Interviewer: The target is an OB domain-containing protein from Methanocella paludicola, and the sequence shown may be only one domain of it.
Target sequence: MSQVVRRSLQKFYSKKLNKPRVYVGRLGDISFYRKKDGYRVLVSDVSLETGEPIADHLWIRSEVLPQTMGLTIGDIIRFTGIVQNYRKEDGSMDFGVDVVQESFAKGVMAI
The starting binder is an antibody Fv, with a heavy chain (HC) and a light chain (LC).
Starting binder sequence: VH: QVHLQQSGAELMKPGASVKISCKATGYDFNYFFMEWVKQRPGHGLEWLGEIGPKNGETHYNEKFKGKATFTTDTSSNTAYMQLSSLTSEDSAVYYCSRHGPRYGMDYWGQGTSVTVSS VL: DIVMTQATPSIPVTPGESVSISCRSNKSLLNYRGYYRLYWFLQRPGQSPRLLIFRVSNRASGVPDRFSGSGSGTAFTLRISRVEAADVGIYFCLQVLDDPFTFGAGTKLELK

This is the structural model for those sequences.
């Protein structure tokens, strides 16, 4: 995750209130996180549903496969995500987006 | 419906090898690890290891490394475990179980009994 | 290796009673994402294990609400209220924090 993407996500993080937000992007590859702790879902051309650009590429964490919601790799998708703070294996801290519940759905790219 | 169907019981001689199958239906085989578990009376449940079908990634319990070998055939959605150089210690019921990130080991096969006669 | 201890091998119970089954680990089961990698299973006689509880306290699909889990750190409890005859069998805890995954030795629930 690039420095620009990290700064964009950091502004959404709050220790007291972690507000859900709706994102839109193109569904890409899916892989496991370490120790089967979730799926890493690649989403490209990511924006908020309001149109604000977030990232060219973003790996998000989900416990649910998008395919179980009828989605296919290459689809435009929308999802509700929460920015989380987590510790990487090297002990450093980073920000990621965790998918809320089973919120994957077909999406439309913002104009 | 998620279902894991294991191959039938095996009666084996010491020193032989056996291959147990676990055929998966009702879910996307490539996106769940397959776990293998051994159960003997008086010894509880022992995790043998796992295989990820998408890339063939394996993790073995060191205790069973060299004894058990995991493979998959993604075209038939089937996981396999081979046990080599069988001894009486290998007489057990062997289970496959899928492992996903949210629910863990939520579906199990019916078990395959392996008996190694002396 | 993480050692999982179920100190009580057998618990006799009368239908309608409540029972608690304990499980301890020799290491915290908390993962880097902030949740515990602890699971509970029931194996009824002649059957495969069945998932009851995932991540300490969450019931698997189809598991009645009289089953509940709790705990943190290294100490975990499965509680069964209003035990029924169908609840007899062996209850196992499992950790999946580190390889090798390890089960507790089991606690057998029996009528009487």
């Amino acid at each position: 995750m690039s420095q620009v993407v990290r700064r964009s996500l950091q502004k959404f993080y709050s220790k007291k209130l972690n507000k859900p937000r709706v994102y839109v992007g193109r569904l890409g590859d899916i892989s496991f996180y370490r120790k089967k702790d979730g799926y890493r879902v690649l989403v490209s051309d990511v924006s908020l549903e309001t149109g604000e650009p977030i990232a060219d590429h973003l790996w998000i964490r989900s416990e649910v496969l998008p395919q179980t919601m009828g989605l296919t790799i290459g689809d435009i998708i929308r999802f509700t995500g929460i920015v989380q703070n987590y510790r990487k294996e090297d002990g450093s801290m980073d920000f990621g987006v965790d998918v809320v519940q089973e919120s994957f759905a077909k999406g439309v790219m913002a104009i | 419906q998620v279902h894991l169907q294991q191959s039938g019981a095996e009666l084996m001689k010491p020193g032989a090898s056996v291959k147990i199958s676990c055929k998966a239906t009702g879910y996307d085989f490539n996106y769940f690890f397959m776990e293998w578990v051994k159960q003997r009376p008086g010894h509880g449940l022992e995790w043998l290891g796992e295989i990820g079908p998408k890339n063939g990634e394996t993790h073995y319990n060191e205790k069973f490394k060299g004894k058990a070998t995991f493979t998959t055939d993604t075209s038939s959605n089937t996981a396999y475990m081979q046990l080599s150089s069988l001894t009486s210690e290998d007489s057990a019921v062997y289970y496959c179980s899928r492992h996903g990130p949210r629910y863990g080991m939520d579906y199990w096969g019916q078990g395959t009994s392996v008996t190694v006669s002396s | 290796d993480i050692v999982m201890t179920q100190a009580t091998p057998s618990i006799p119970v009368t239908p309608g009673e409540s029972v608690s089954i304990s499980c301890r680990s020799n290491k915290s089961l908390l993962n880097y994402r902030g949740y515990y990698r602890l699971y509970w299973f029931l194996q009824r006689p002649g059957q495969s294990p069945r998932l009851l509880i995932f991540r300490v306290s969450n019931r698997a699909s189809g598991v009645p609400d009289r089953f509940s889990g709790s705990g943190s750190g290294t100490a975990f409890t499965l509680r069964i209220s209003r035990v029924e005859a169908a609840d007899v069998g062996i209850y196992f805890c499992l950790q999946v924090l580190d390889d090798p995954f390890t089960f507790g030795a089991g606690t057998k629930l029996e009528l009487k």
What sort of site does the binder face?

Designer: A mixed one. Target strands supply D29, I30, S31, F32, Y39 and R61, while nearby loops add K35, K36, D37, G38, E63, V64 and L65. So greasy and aromatic surface sits beside charges of both signs. In the starting model, HC mostly covers F32, Y39 and L65, and LC works around D37, R61 and E63. Residues are numbered sequentially along each chain.

Interviewer: How firm is the evidence?

Designer: The structures are models, and the binding outcomes are computed estimates from the predicted interfaces; nothing here has been measured. Each candidate is built on the template, the best design so far.

Interviewer: The first candidate carries one substitution in CDR-H1, HC F32Y. Does it help or hurt?

Designer: HC F32 packs against target L65. The substitution is predicted to help, so Y32 joins the template. Y32 still packs on L65, so the local contacts don't explain the gain. Elsewhere, LC R55 no longer sits close to the like-charged target R61, which may or may not matter.

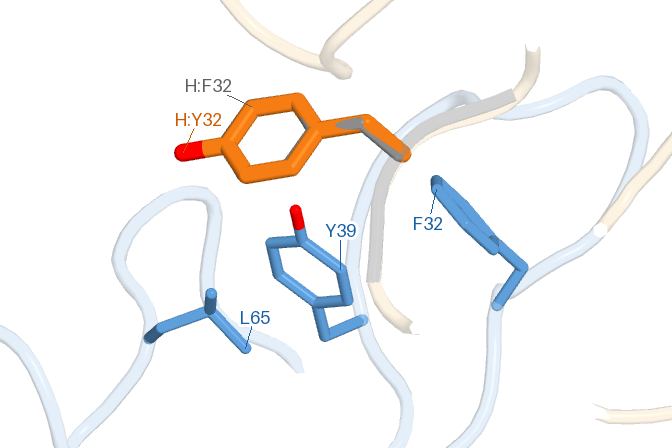
HC F32Y near target F32, Y39 and L65, with the old side chain in gray, the new one in orange and the target's residues in blue. Each close-up shows one of several predicted models, with close polar atoms joined by dashes; only those that persist from model to model count as bonds in the text.

Interviewer: At the same position, take HC Y32Q. What does it do to affinity?

Designer: HC Y32 rests on target L65. Modelled affinity goes down, and the template keeps Y32. Q32 hydrogen-bonds to target Y39 but loses the packing on L65. A polar side chain is probably a poorer partner for a leucine than an aromatic ring is.

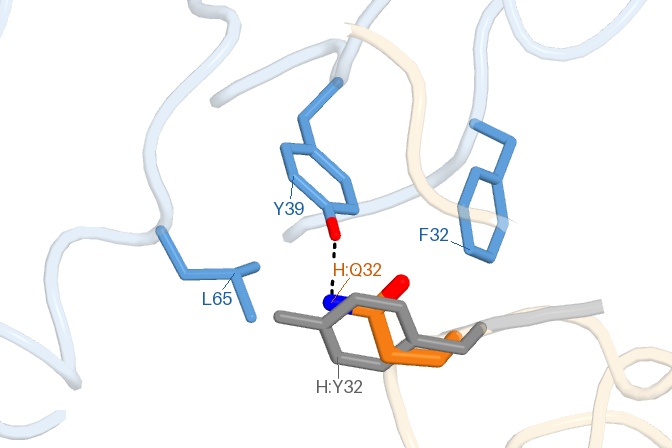
HC Y32Q near target F32, Y39 and L65.

Interviewer: Now CDR-H2, with HC K54Y. Tell me what that does to affinity.

Designer: HC K54 forms a salt bridge with target D29, and its side chain also hydrogen-bonds to the backbone of I30. The substitution lowers predicted affinity by a wide margin, so K54 stays. The model can't place Y54 with confidence. The likely cost is the positive charge that answered D29.

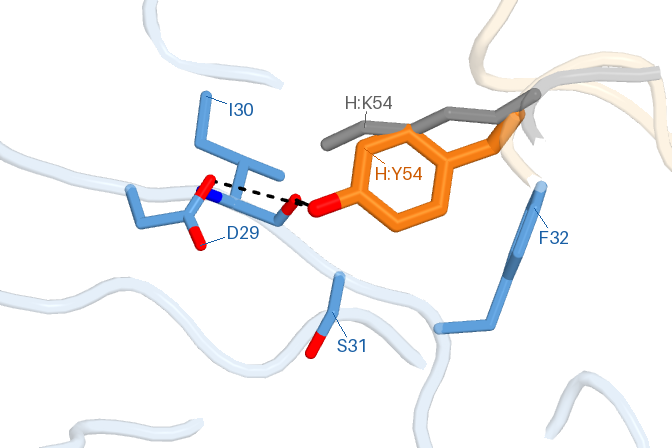
HC K54Y near target D29, I30, S31 and F32.

Interviewer: The next candidate combines three substitutions: HC H99Y + LC R33Y + LC R55H. Is it at least as good as the template?

Designer: HC H99 makes only slight contact with target F32. LC R33 lies against R61, a like charge, while pairing with D98. LC R55 forms a salt bridge with E63. The candidate is predicted to clear the bar and surpass the template, so all three carry forward. HC Y99 now packs on F32 and K36, and its side chain hydrogen-bonds to the K36 backbone. LC Y33 packs on D37 and R61, while LC H55 has little contact with E63. Added aromatic packing and less repulsion at R61 may both contribute, but the three came together, so none can take the credit.

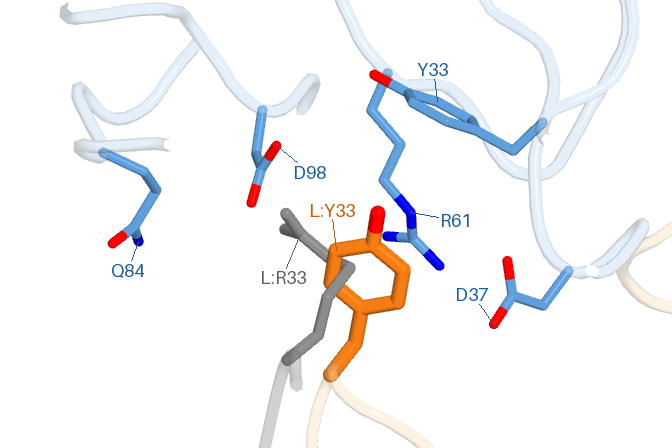
LC R33Y near target Y33, D37, R61, Q84 and D98.

Interviewer: On to HC P101Y in CDR-H3. Help or harm?

Designer: HC P101 packs on target F32, D37, G38 and Y39. The substitution is expected to hurt binding badly, and P101 stays. Y101 has no reliable placement in the model. Tyrosine is much larger than proline, so it may simply not fit the same space.

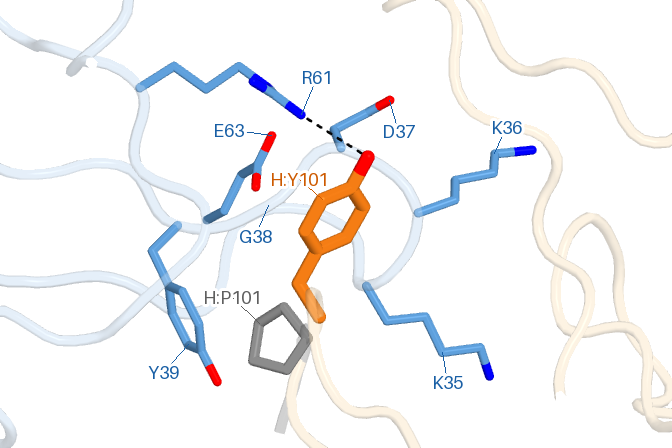
HC P101Y near target K35, K36, D37, G38, Y39, R61 and E63.

Interviewer: Another triple: HC P101R + HC R102G + LC R37E. What happens to affinity?

Designer: HC P101 has the contacts just described. HC R102 packs on target E63 and V64 and forms a salt bridge with E63, while LC R37 packs on D37. Computed affinity drops sharply, and the template is unchanged. None of the three new residues is placed dependably. R102G removes the charge facing E63, and R37E sets an acid near the acidic D37; either could hurt, but the group can't say which did.

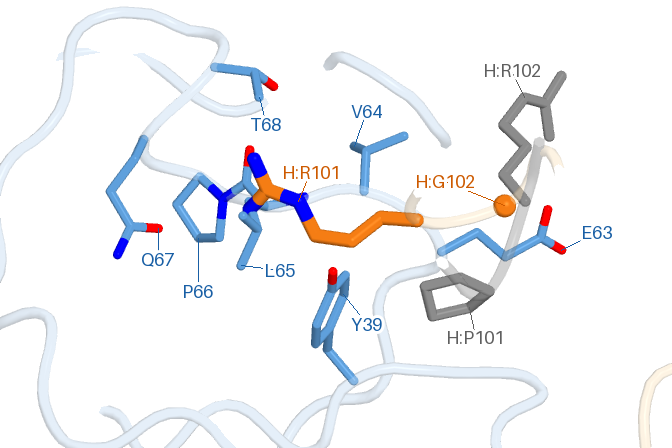
HC P101R and HC R102G, laid onto the earlier design's pose, near target Y39, E63, V64, L65, P66, Q67 and T68.

Interviewer: Next, three on the light chain: LC Y33Q + LC D98P + LC F101L. Tell me the effect on affinity.

Designer: LC Y33 packs on target D37 and R61, LC D98 forms a salt bridge with K35, and LC F101 packs on K36. The predicted effect is a loss, so the template stands. Q33 and L101 keep only marginal contact, and P98 has no lasting one. LC Y32 and LC R37 pick up contacts with D37, but HC Y99 loses its hold on F32 and K36. Losing aromatic surface and an acid facing K35 is a plausible cause, though the shares can't be separated.

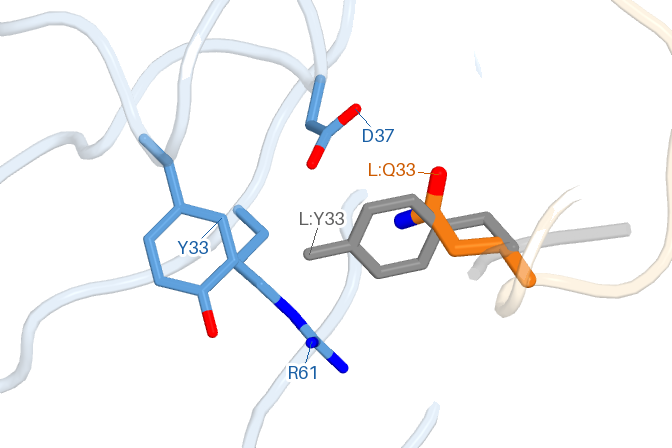
LC Y33Q near target Y33, D37 and R61.

Interviewer: Back to CDR-H3 with HC P101Q. Does it match the template?

Designer: HC P101 packs on target F32, D37, G38 and Y39. The candidate is predicted to fall far short, and P101 remains. Q101 can't be positioned with confidence. Glutamine is longer, more flexible and more polar than proline, which probably suits this snug contact poorly.

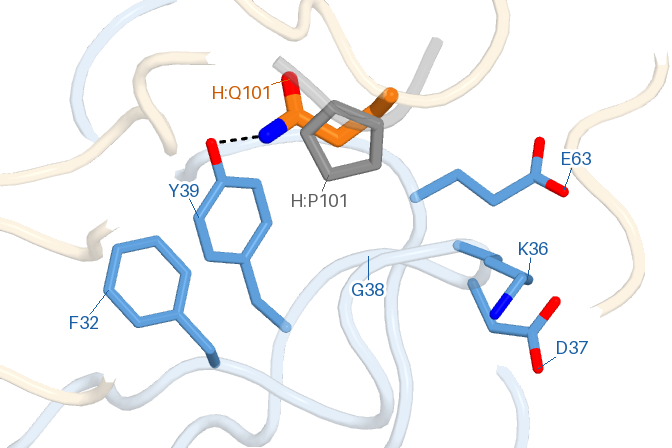
HC P101Q near target F32, K36, D37, G38, Y39 and E63.

Interviewer: What about its neighbor, HC Y99I: helpful or harmful?

Designer: HC Y99 packs on target F32 and K36 and hydrogen-bonds through its side chain to the K36 backbone. The substitution is predicted to hurt, so Y99 stays. I99 only grazes Y39, and the whole pose shifts: HC P101 gains contact with L65 while HC Y31 loses its own. Isoleucine has neither an aromatic ring nor a hydroxyl, so it can't replace what tyrosine offered.

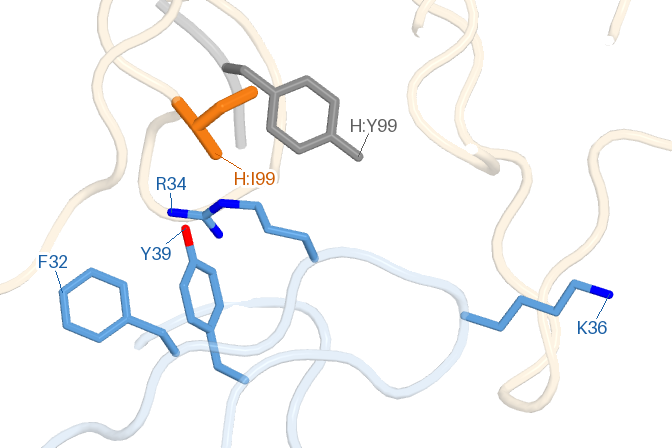
HC Y99I near target F32, R34, K36 and Y39.

Interviewer: HC K54W returns to CDR-H2. Which way does affinity move?

Designer: HC K54 pairs with target D29 and hydrogen-bonds to the I30 backbone. Modelled affinity falls, and K54 is kept. W54 does pack on F32, but that seems not to repay the lost charge pairing with D29.

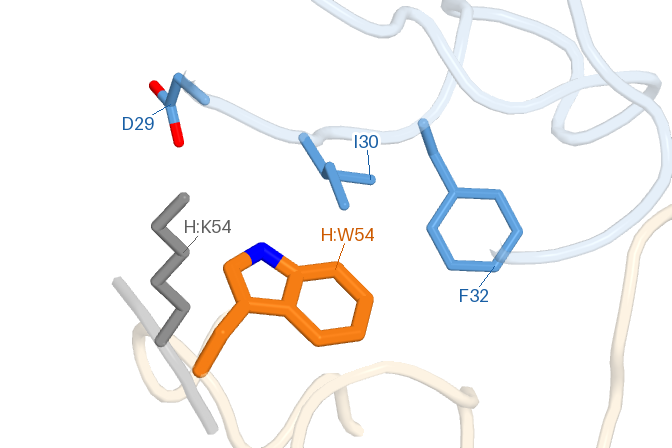
HC K54W near target D29, I30 and F32.

Interviewer: Another mixed candidate: HC P101L + LC Y33Q + LC D99H. What does it do to affinity?

Designer: HC P101 packs on target F32, D37, G38 and Y39, LC Y33 packs on D37 and R61, and LC D99 forms a salt bridge with K36. Predicted affinity is much lower, so nothing carries over. No new side chain has a trustworthy position. D99H gives up the acid facing K36, which may be part of the problem, but the blame can't be divided.

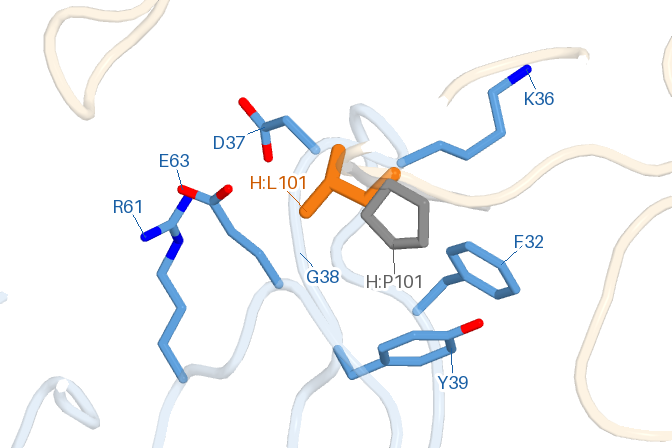
HC P101L, laid onto the earlier design's pose, near target F32, K36, D37, G38, Y39, R61 and E63.

Interviewer: Then HC N30R + HC Y99H + LC H55R. Is this one at least as good as the template?

Designer: HC N30 has no steady target contact, HC Y99 packs on target F32 and K36 and bonds to the K36 backbone, and LC H55 has little contact with E63. The candidate is expected to fall short, and the template holds. R30 just brushes F32, and H99 keeps K36 but not F32. LC R55 regains a salt bridge with E63, yet that doesn't rescue the group. The smaller ring at HC 99 is one possible cause among three changes.

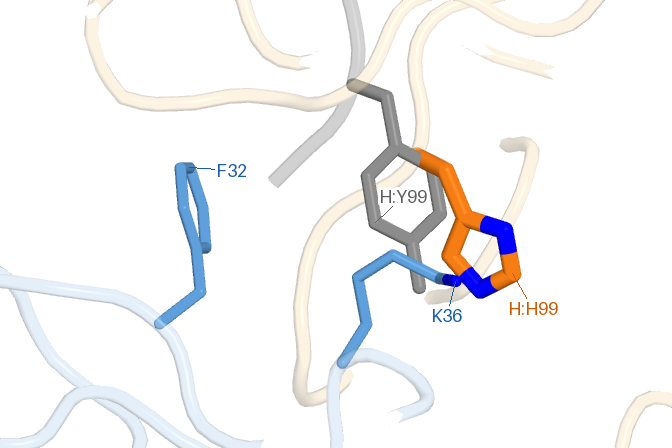
HC Y99H near target F32 and K36.

Interviewer: A single light-chain substitution now, LC Y35V. Help, harm or neither?

Designer: LC Y35 hydrogen-bonds through its side chain to the D37 backbone and to target R61 and E63. The prediction is neither: binding comes out about the same, and the template keeps Y35. V35 can't form those bonds and has only faint contact with E63. HC P101 and HC R102 gain contacts with E63, which may offset the loss.

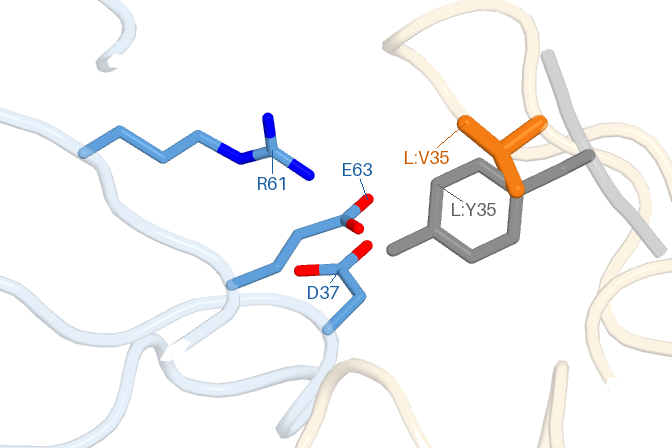
LC Y35V near target D37, R61 and E63.

Interviewer: And HC F33W in CDR-H1?

Designer: HC F33 packs on target F32 and K36. The model expects no meaningful change, so affinity holds steady and F33 remains. W33 packs on the same two residues, and one aromatic side chain seems able to stand in for the other.

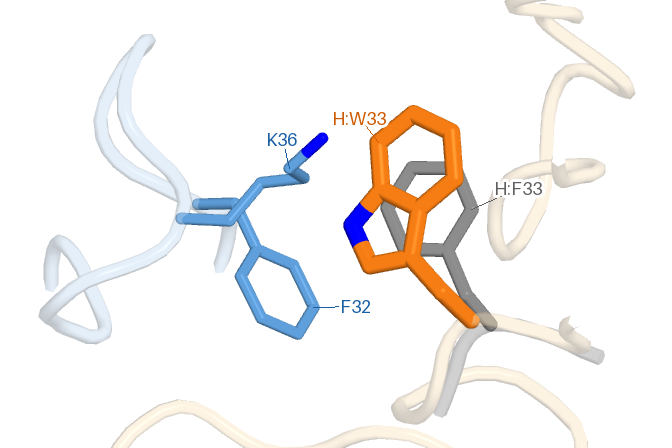
HC F33W near target F32 and K36.

Interviewer: Tell me what HC P101Y + LC Y35K + LC R37H does to affinity.

Designer: HC P101 packs on target F32, D37, G38 and Y39. LC Y35 bonds to the D37 backbone, R61 and E63, and LC R37 packs on D37. The trio lowers predicted affinity severely, so the template stands. Y101 is placed this time, touching K36, D37, G38 and E63 and bonding to R61. K35 pairs with E63, and H37 bonds to the K36 backbone. Those gains don't explain so large a loss, though HC E50 does lose its salt bridge with K36.

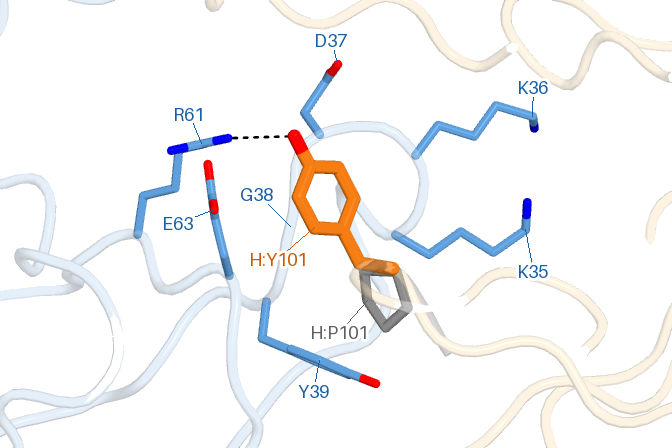
HC P101Y near target K35, K36, D37, G38, Y39, R61 and E63.

Interviewer: HC G52L, in CDR-H2. Does it meet the bar?

Designer: HC G52 has no steady target contact. The candidate is predicted to surpass the template, so L52 is carried forward. L52 packs on target F32. Glycine has no side chain to offer, so the added greasy contact is the likely reason.

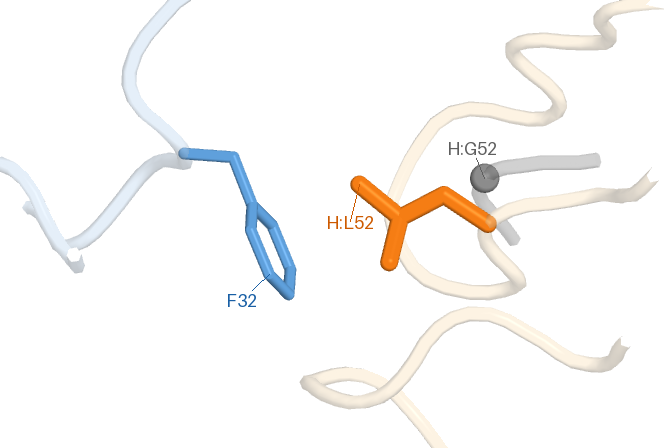
HC G52L near target F32.

Interviewer: Where does that leave the design?

Designer: That last candidate is the overall best, predicted to bind far better than the start. It carries HC F32Y, HC G52L, HC H99Y, LC R33Y and LC R55H.
Final binder sequence: VH: QVHLQQSGAELMKPGASVKISCKATGYDFNYYFMEWVKQRPGHGLEWLGEILPKNGETHYNEKFKGKATFTTDTSSNTAYMQLSSLTSEDSAVYYCSRYGPRYGMDYWGQGTSVTVSS VL: DIVMTQATPSIPVTPGESVSISCRSNKSLLNYYGYYRLYWFLQRPGQSPRLLIFHVSNRASGVPDRFSGSGSGTAFTLRISRVEAADVGIYFCLQVLDDPFTFGAGTKLELK

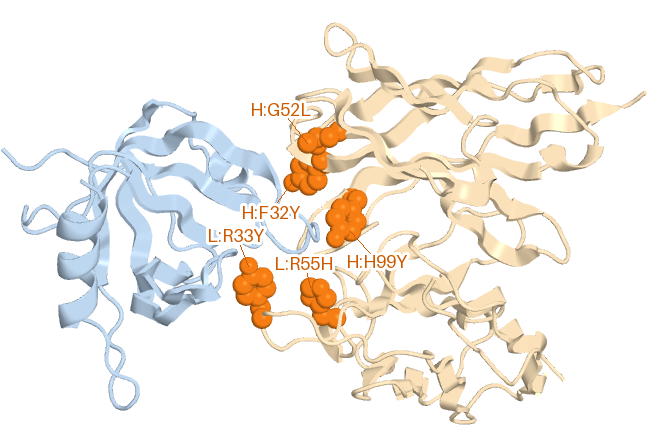
The whole final complex, with the target in pale blue, the binder in pale orange and the side chains that differ from the start as orange spheres.

Interviewer: So what does this target want from a binder?

Designer: On HC, the predictions favor proline at 101 above all: Y and Q each fail badly alone, and R and L sit in groups that fail. They favor lysine at 54 to meet target D29, since neither Y nor W replaces it. Around target F32, K36 and L65, they favor aromatics: Y at 32, F or W at 33, and Y at 99, where I is worse alone and H appears in a losing group. Leucine at 52 adds useful contact with F32.

The light-chain lessons are softer. Y at 33 arrives in a winning group, and Q there appears only in losing ones. Acids at 98 and 99 suit target K35 and K36, and a basic residue at HC 102 suits E63, but their replacements were tested only in groups. Position 35 tolerates V, while 55 remains unsettled between H and R. The things to avoid are replacing HC P101, giving up the charge at HC K54, and trading the aromatic at HC 32 or 99 for a side chain without a ring.